# Substitutions in a nanobody against a Paenibacillus thioredoxin family protein

The target is a thioredoxin family protein from Paenibacillus.

Target sequence: MRLLKFYQENCAPCKSVDTFLKNNDVEFQDIHAFDQAHLSAAYAIGSVPTLILLNDDGNEVGRSIGFKPEEIKALVSQFLI

Starting nanobody, numbered sequentially along the chain: QVQLVESGGGLVQAGGSLRLSCAASGFTSNNLDRYWYRQAPGKEREWVAAIEKYENRTEYADSVKGRFTISRDNAKNTVYLQMNSLKPEDTAVYYCYVYDRTDYWGQGTQVTVSA

Predicted starting complex, target first:
């Protein structure tokens, strides 16, 4: 399982997601939504922050948009043993 | 022109209630995720509550769960924060916030909870 976090500057909920994941020891890959526009297009990213959960085959198995702590917990539940 | 205007702050005794309002205008949509943040003196601004654009799903910081309720009136483009069972530690400037390609913050409304 691998977690992608799409973000950009001047985005308070992006900081909230970052802090939440770090405080829960959840590993993630930061993807800047403008600098990596091809990835934003590939995952149909319409807003930041957006979390994409990938399985070991690299397929998307879930996502969470905005800062939604309970939704994020559900998305990453196996990381919060 | 984008505007966020908070109102409803004031002085209240511990255990009391207040209702904050945030009227929004000039955004790309009237149906954006809406957030409340707060900042106590000498502390960083912290997230309090959110309401989702389409499903009206609500989320709360652990410190306010069960006491605060966020709601919206899309016809008025206004978001509310009902604050019940207020505690002195809820004393802060409360900001409404929208992300619409960048940060948009209101000017804030002061909430003071006396012991």
């Amino acid at each position: 399982m691998r977690l992608l976090k799409f973000y950009q500057e001047n985005c308070a909920p992006c900081k909230s997601v970052d802090t939440f994941l770090k405080n829960n020891d959840v590993e993630f890959q930061d993807i800047h939504a403008f600098d990596q526009a091809h990835l934003s297009a590939a995952y149909a990213i319409g807003s930041v922050p957006t979390l994409i959960l990938l399985n070991d085959d690299g397929n998307e198995v879930g996502r969470s948009i905005g800062f939604k702590p309970e939704e994020i917990k559900a998305l990453v539940s196996q990381f919060l043993i | 022109q984008v505007q966020l205007v908070e109102s409803g702050g004031g002085l209240v005794q511990a255990g009391g209630s207040l209702r904050l309002s945030c009227a929004a205008s000039g955004f790309t949509s009237n149906n954006l995720d809406r957030y409340w943040y707060r900042q106590a003196p000498g502390k960083e601004r912290e997230w309090v509550a959110a309401i989702e654009k389409y499903e009206n799903r609500t989320e709360y910081a652990d410190s306010v769960k069960g006491r605060f309720t966020i709601s919206r009136d899309n016809a008025k483009n206004t978001v509310y924060l009902q604050m019940n069972s207020l505690k002195p530690e809820d004393t802060a400037v409360y900001y409404c916030y929208v992300y619409d390609r960048t940060d948009y913050w209101g000017q804030g409304t002061q909430v003071t909870v006396s012991a």

Every structure and binding outcome here is a computed prediction, with no laboratory measurement behind it.

1. The first round changes the nanobody's Tyr35 to Asp in CDR1, with Arg101 to Ala and Asp103 to Tyr in CDR3. The modelled interaction gets much weaker. Tyr35 had rested against target Pro13 and hydrogen-bonded to the Phe67 backbone, Asp103 had bonded to the target backbone from Asn10 to Ala12, and Arg101 had only grazed Gln8. The variant cannot be placed reliably, and the blame cannot be divided. The starting design remains the running best.

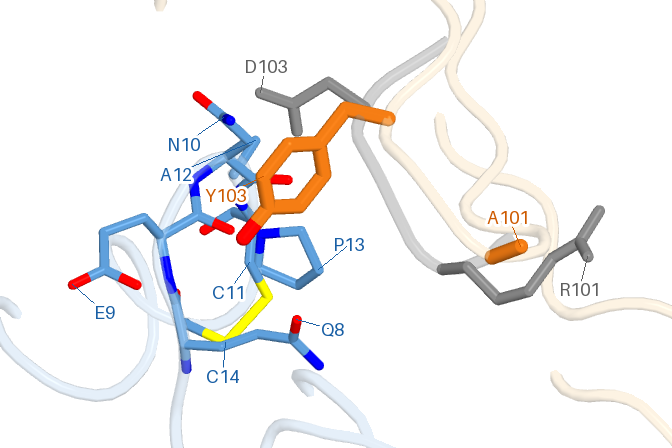
Asp103 to Tyr and Arg101 to Ala, overlaid on the earlier pose beside target Gln8 to Cys14, with old side chains gray, new ones orange and target residues blue. Throughout, dashed lines are the polar contacts of just the one model drawn; some don't hold up in repeat predictions, and the text doesn't count them.

2. Asn31 to Ile in CDR1 and Ala50 to Ile in CDR2 are together expected to enhance affinity greatly. Position 31 makes no lasting contact with either side chain. Ala50 had only brushed target Phe67, whereas Ile50 lies against Lys68, whose long aliphatic stem can suit a nonpolar partner. This suggests that position 50 supplies the gain, though the pair does not prove it. Both substitutions enter the running best.

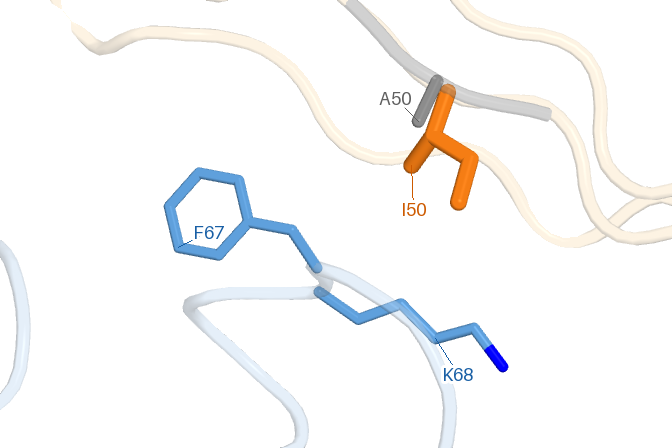
Ala50 to Ile, with target Phe67 and Lys68.

3. With Thr102 to Tyr in CDR3, the modelled interaction gets weaker. Threonine had lightly touched target Asn10, and tyrosine finds no steady partner. Its neighbours also suffer: nanobody Tyr99 loses its packing against target Gln8, Arg101 its backbone hydrogen bond to Gln8, and Asp103 its backbone pairing with Asn10. The bulky ring may shift the loop, and it is not kept.

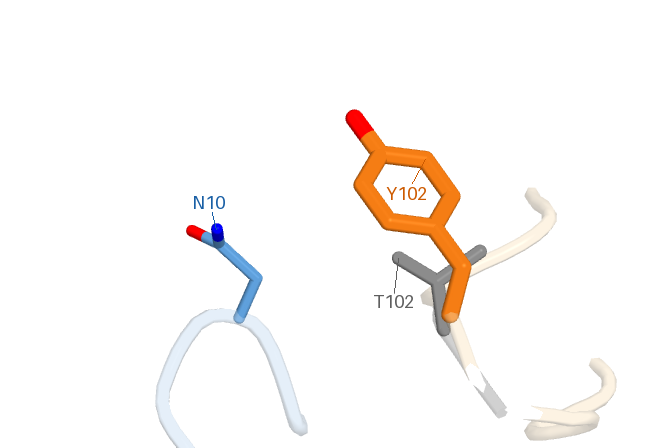
Thr102 to Tyr, with target Asn10.

4. Asp33 to Ser in CDR1, combined with Tyr99 to Ser in CDR3, is expected to reduce affinity sharply. Asp33 had only skimmed target Ile65 and Lys68, and Ser33 has no persistent contact. Tyr99 had hydrogen-bonded to target Gln8 and nestled against Gln8, Cys11 and Val48, which the small serine scarcely reaches. Lost packing is a plausible cause, but neither substitution is isolated. Both are dropped.

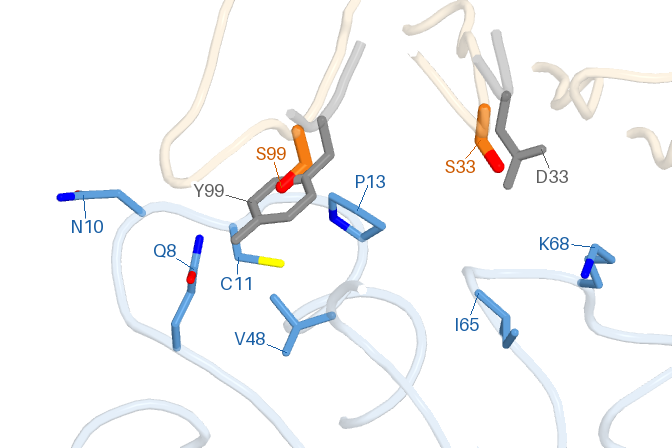
Tyr99 to Ser and Asp33 to Ser, with target residues including Gln8, Cys11, Val48 and Ile65.

5. This round makes Glu59 to Asn in CDR2, with Tyr99 to Asn and Thr102 to Leu in CDR3. The modelled interaction becomes far weaker. The shorter Asn59 keeps contact with target Lys68 and Glu70 but loses Pro69 and the hydrogen bond to the Glu71 backbone. Asn99 trades tyrosine's contacts for a bond to the target's Asn10 backbone, Leu102 stays peripheral, and framework Tyr37 loses its bond to target Ser16. With losses so scattered, no single cause stands out, and the running best is unchanged.

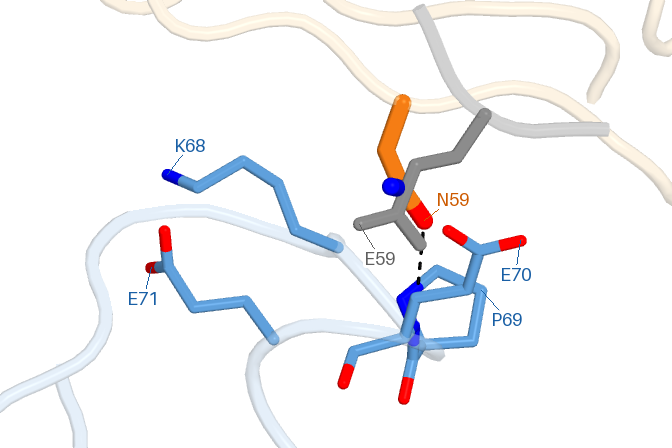
Glu59 to Asn, with target Lys68, Pro69, Glu70 and Glu71.

6. Glu52 to Gln and Arg57 to Ile, both in CDR2, are expected to reduce affinity severely. Glu52 had formed a salt bridge with target Lys68, while lying near the like-charged Glu71, and Arg57 had formed one with Glu71. The neutral replacements can make neither, and no dependable binding arrangement emerges. This charged patch may need a complementary charge somewhere in the loop. The pair is discarded.

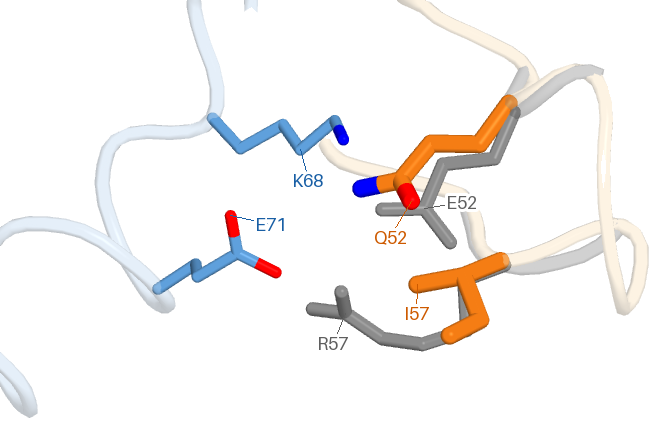
Glu52 to Gln and Arg57 to Ile, overlaid on the earlier pose beside target Lys68 and Glu71.

7. Ile50 to Ser in CDR2 makes the modelled interaction much weaker. Serine gives up the packing against target Lys68 and only brushes Phe67, while nanobody Glu59 loses its hydrogen bond to the Glu71 backbone. This single substitution supports the inference that the site favors nonpolar bulk. Ile50 stays.

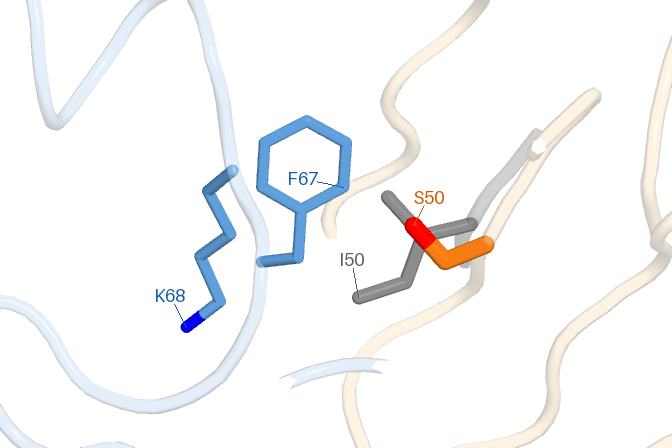
Ile50 to Ser, with target Phe67 and Lys68.

8. A large reduction in affinity is expected from Asp103 to Ile in CDR3. Aspartate had sat against target Asn10, paired with it backbone to backbone, and hydrogen-bonded to the backbone of Cys11 and Ala12. Backbone amides at the start of a helix often welcome a carboxylate, which isoleucine cannot imitate. The variant has no well-defined position on the target, and Asp103 is retained.

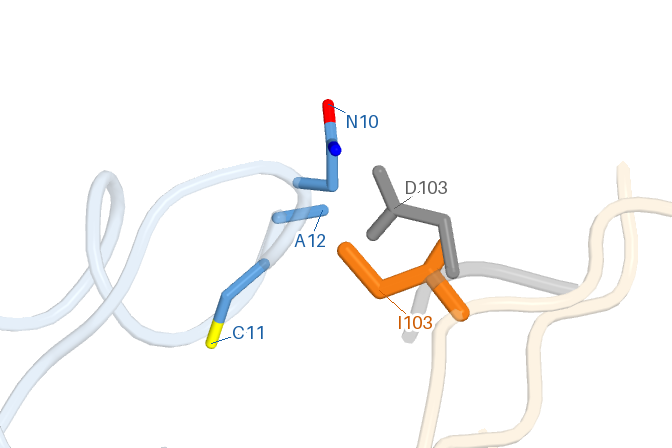
Asp103 to Ile, overlaid on the earlier pose beside target Asn10, Cys11 and Ala12.

9. When Glu59 to Tyr in CDR2 accompanies Tyr99 to Leu in CDR3, the modelled interaction gets far weaker. Tyr59 still covers target Lys68 to Glu70 but lacks glutamate's hydrogen bonds to the Glu70 and Glu71 backbone. Leu99 keeps target Cys11 and Val48 but loses Gln8. Elsewhere in the nanobody, Tyr35 loses its bond to target Phe67, and Ile50 shifts from Lys68 to Phe67. Either substitution could be responsible, and neither is kept.

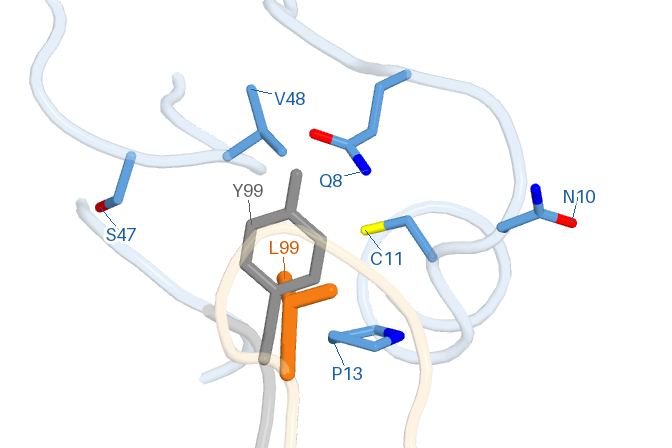
Tyr99 to Leu, with target residues including Gln8, Cys11 and Val48.

10. Tyr99 to Val in CDR3 is expected to enhance affinity. Valine stays against target Gln8 and Cys11, though it loses Val48 and the hydrogen bond to Gln8. Nanobody Asp33 now bonds to target Ser47, Lys53 bonds to the Gly46 backbone, and Ile50 reaches Gly66. In exchange, Tyr37 and Asp103 lose their bonds to target Ser16 and Cys11, and Glu52 its packing against Lys68. A compact nonpolar residue may let the nanobody settle differently while preserving packing that serine, asparagine and leucine, each tried in combination, lose wholly or partly. Val99 joins the running best.

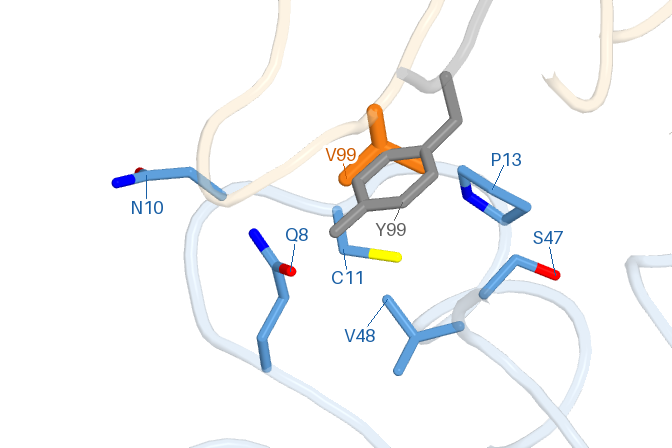
Tyr99 to Val, with target residues including Gln8, Cys11, Ser47 and Val48.

11. The round combines Asp33 to Glu in CDR1 with Glu52 to Gly and Arg57 to Asp in CDR2, and the modelled interaction gets stronger. The longer Glu33 keeps the hydrogen bond to target Ser47 and also meets Ile65. Gly52 makes no steady contact, but Asp57 takes over the salt bridge to target Lys68, giving up arginine's bridge to Glu71 and lying near that like charge. Nanobody Lys53 and Tyr54 lose their contacts with target Gly46 and Ile65, while Asp62 is no longer near the like-charged Glu70. Credit cannot be assigned within this round, and all three substitutions are carried forward.

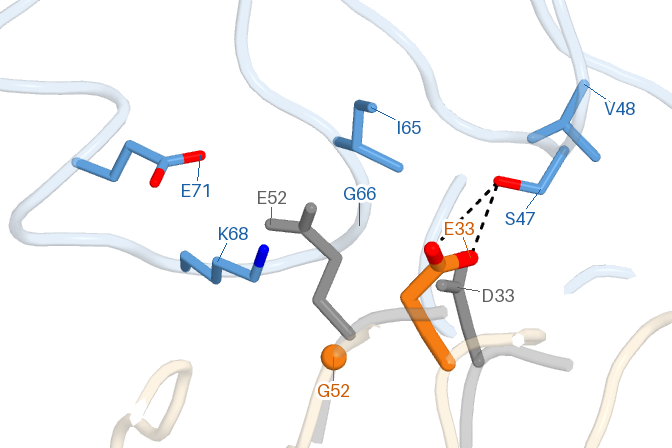
Asp33 to Glu and Glu52 to Gly, with target residues including Ser47, Ile65, Lys68 and Glu71.

12. Arg101 to Leu in CDR3 leaves the expected affinity essentially unchanged. Both residues lie against target Phe34 and hydrogen-bond to Gln8 through their own backbone. The positive charge therefore seems dispensable, since a nonpolar side chain can provide the same contacts. The running best keeps Arg101.

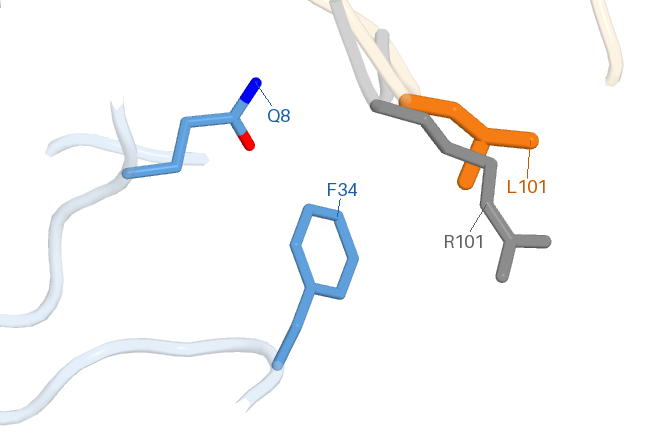
Arg101 to Leu, with target Gln8 and Phe34.

13. Asp57 to Tyr in CDR2 and Thr102 to Leu in CDR3 leave the modelled interaction much weaker. Tyr57 leans against target Lys68 but cannot form a salt bridge, and nanobody Ile50 loses contact with Phe67. Position 102 remains marginal, with leucine just grazing target Gln8. Leaving Lys68 without its acidic partner is a likely cost, although Leu102 may contribute. Neither substitution is adopted.

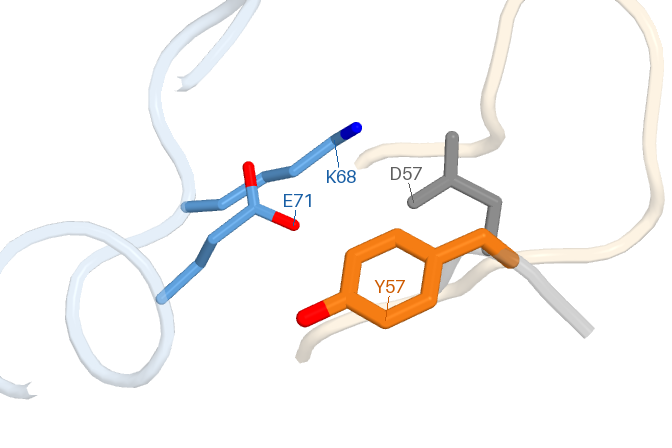
Asp57 to Tyr, with target Lys68 and Glu71.

14. The reversion Ile50 to Ala in CDR2 is expected to reduce affinity. Isoleucine by now spans target Gly66, Phe67 and Lys68, whereas alanine only skims the latter two. New packing by nanobody Glu33 against Gly66 and Asp57 against Lys68 does not make up the difference. As with serine, a small side chain appears to leave this space underfilled, so Ile50 remains.

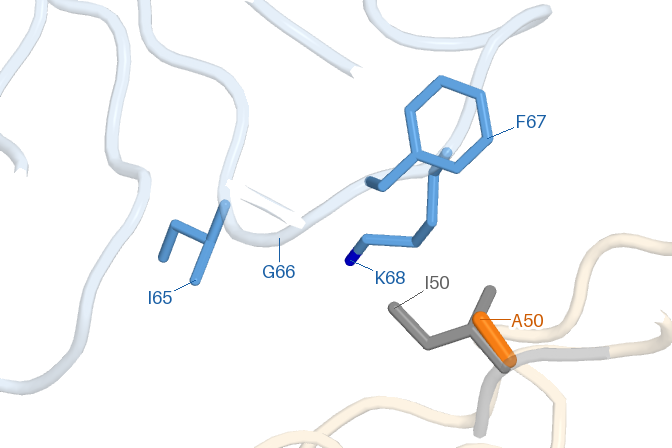
Ile50 to Ala, with target Ile65, Gly66, Phe67 and Lys68.

15. Reverting Glu33 to Asp in CDR1 makes the modelled interaction weaker. The hydrogen bond to target Ser47 and the packing against Ile65 fade to glancing contacts, and nanobody Val99 loses Gln8. The charge is the same, so glutamate's extra methylene probably supplies useful reach. Aspartate did bond to Ser47 in round 10, which suggests that the reach needed depends on the surrounding residues. Glu33 is kept.

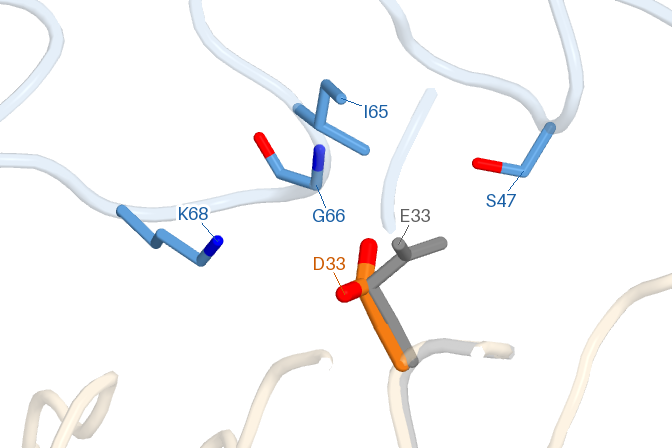
Glu33 to Asp, with target Ser47, Ile65, Gly66 and Lys68.

16. Asp103 to Leu in CDR3 is expected to reduce affinity greatly. In the running best, aspartate's only steady contact is packing against target Asn10, yet the variant cannot be positioned with confidence. That contact alone does not explain so large a loss. Taken with the isoleucine result, it suggests that this spot favors a small polar or acidic residue. Asp103 stays.

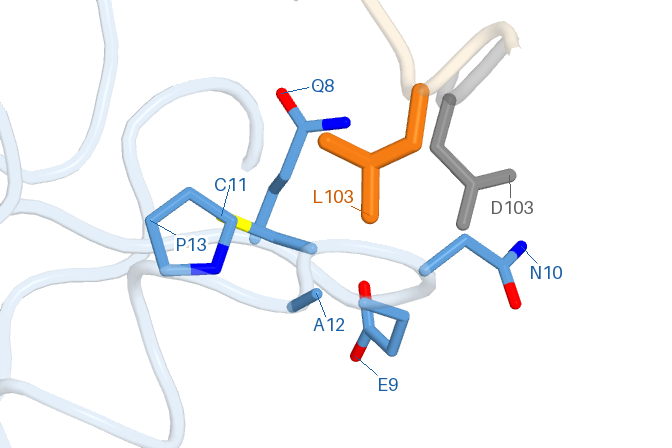
Asp103 to Leu, overlaid on the earlier pose beside target Gln8 to Pro13.

17. With Tyr35 to Pro in CDR1, and Tyr97 to Pro and Thr102 to Val in CDR3, the modelled interaction gets far weaker. Both tyrosines had rested against target Pro13, with Tyr35 bonding to the Phe67 backbone and Tyr97 touching Ala12 and bonding to its backbone. Thr102 had been peripheral. Proline offers neither an aromatic ring nor a hydroxyl, and may distort the nanobody's strands. No trustworthy complex emerges, the individual effects are unresolved, and the variant is set aside.

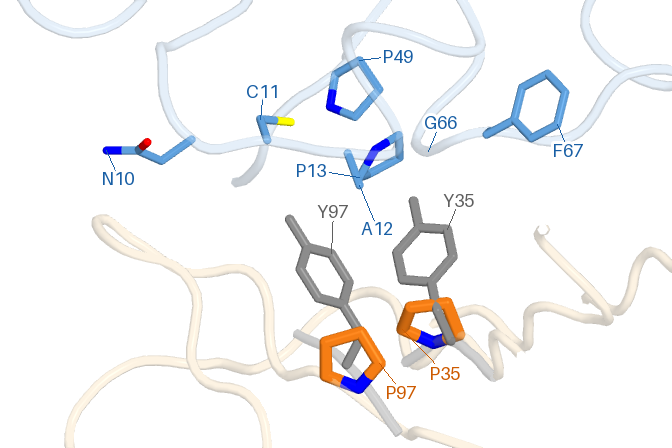
Tyr97 to Pro and Tyr35 to Pro, overlaid on the earlier pose near target residues including Ala12, Pro13 and Phe67.

The best design overall comes from round 11. It carries Asn31 to Ile, Asp33 to Glu, Ala50 to Ile, Glu52 to Gly, Arg57 to Asp and Tyr99 to Val. Its interface is confidently modelled, and its expected affinity is far above that of the starting design.

Final nanobody: QVQLVESGGGLVQAGGSLRLSCAASGFTSNILERYWYRQAPGKEREWVAIIGKYENDTEYADSVKGRFTISRDNAKNTVYLQMNSLKPEDTAVYYCYVVDRTDYWGQGTQVTVSA

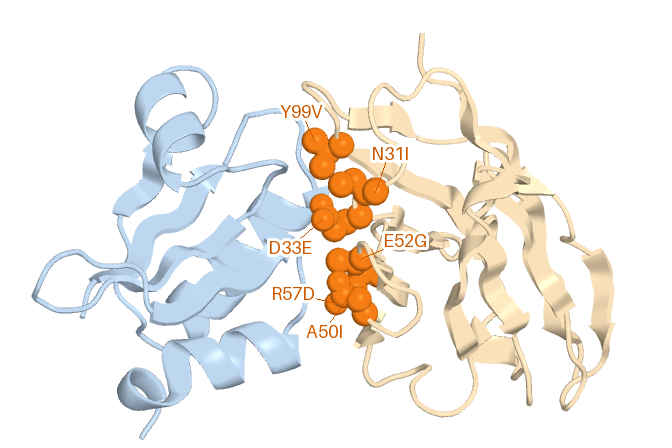
The final complex, with the target pale blue, the nanobody pale orange and side chains that differ from the start as orange spheres.

The predictions favor a binder that grips two stretches of this target. Along the target's Gln8 to Pro13, they favor compact, nonpolar Val99 and small, acidic Asp103. The nanobody's Tyr35, Tyr37, Tyr97 and Trp105 provide aromatic cover for target Ala12 and Pro13, although none is tested alone. Position 101 accepts arginine or leucine against target Phe34.

Along the target's Ile65 to Glu71, they favor nonpolar bulk at nanobody position 50 and a glutamate at 33 that reaches Ile65 and nearby Ser47. Combined substitutions also point to an acidic partner for target Lys68, at nanobody position 52 or 57, and to Glu59 for bonding to the Glu70 and Glu71 backbone. Framework Trp47 covers target Phe67 and Pro69.

The predictions disfavor small residues at nanobody position 50, a shortened side chain at 33, tyrosine at 102 and large hydrophobic residues at 103. With less certainty, they also discourage replacing Tyr35, Tyr97 or Glu59, or leaving target Lys68 without a salt bridge.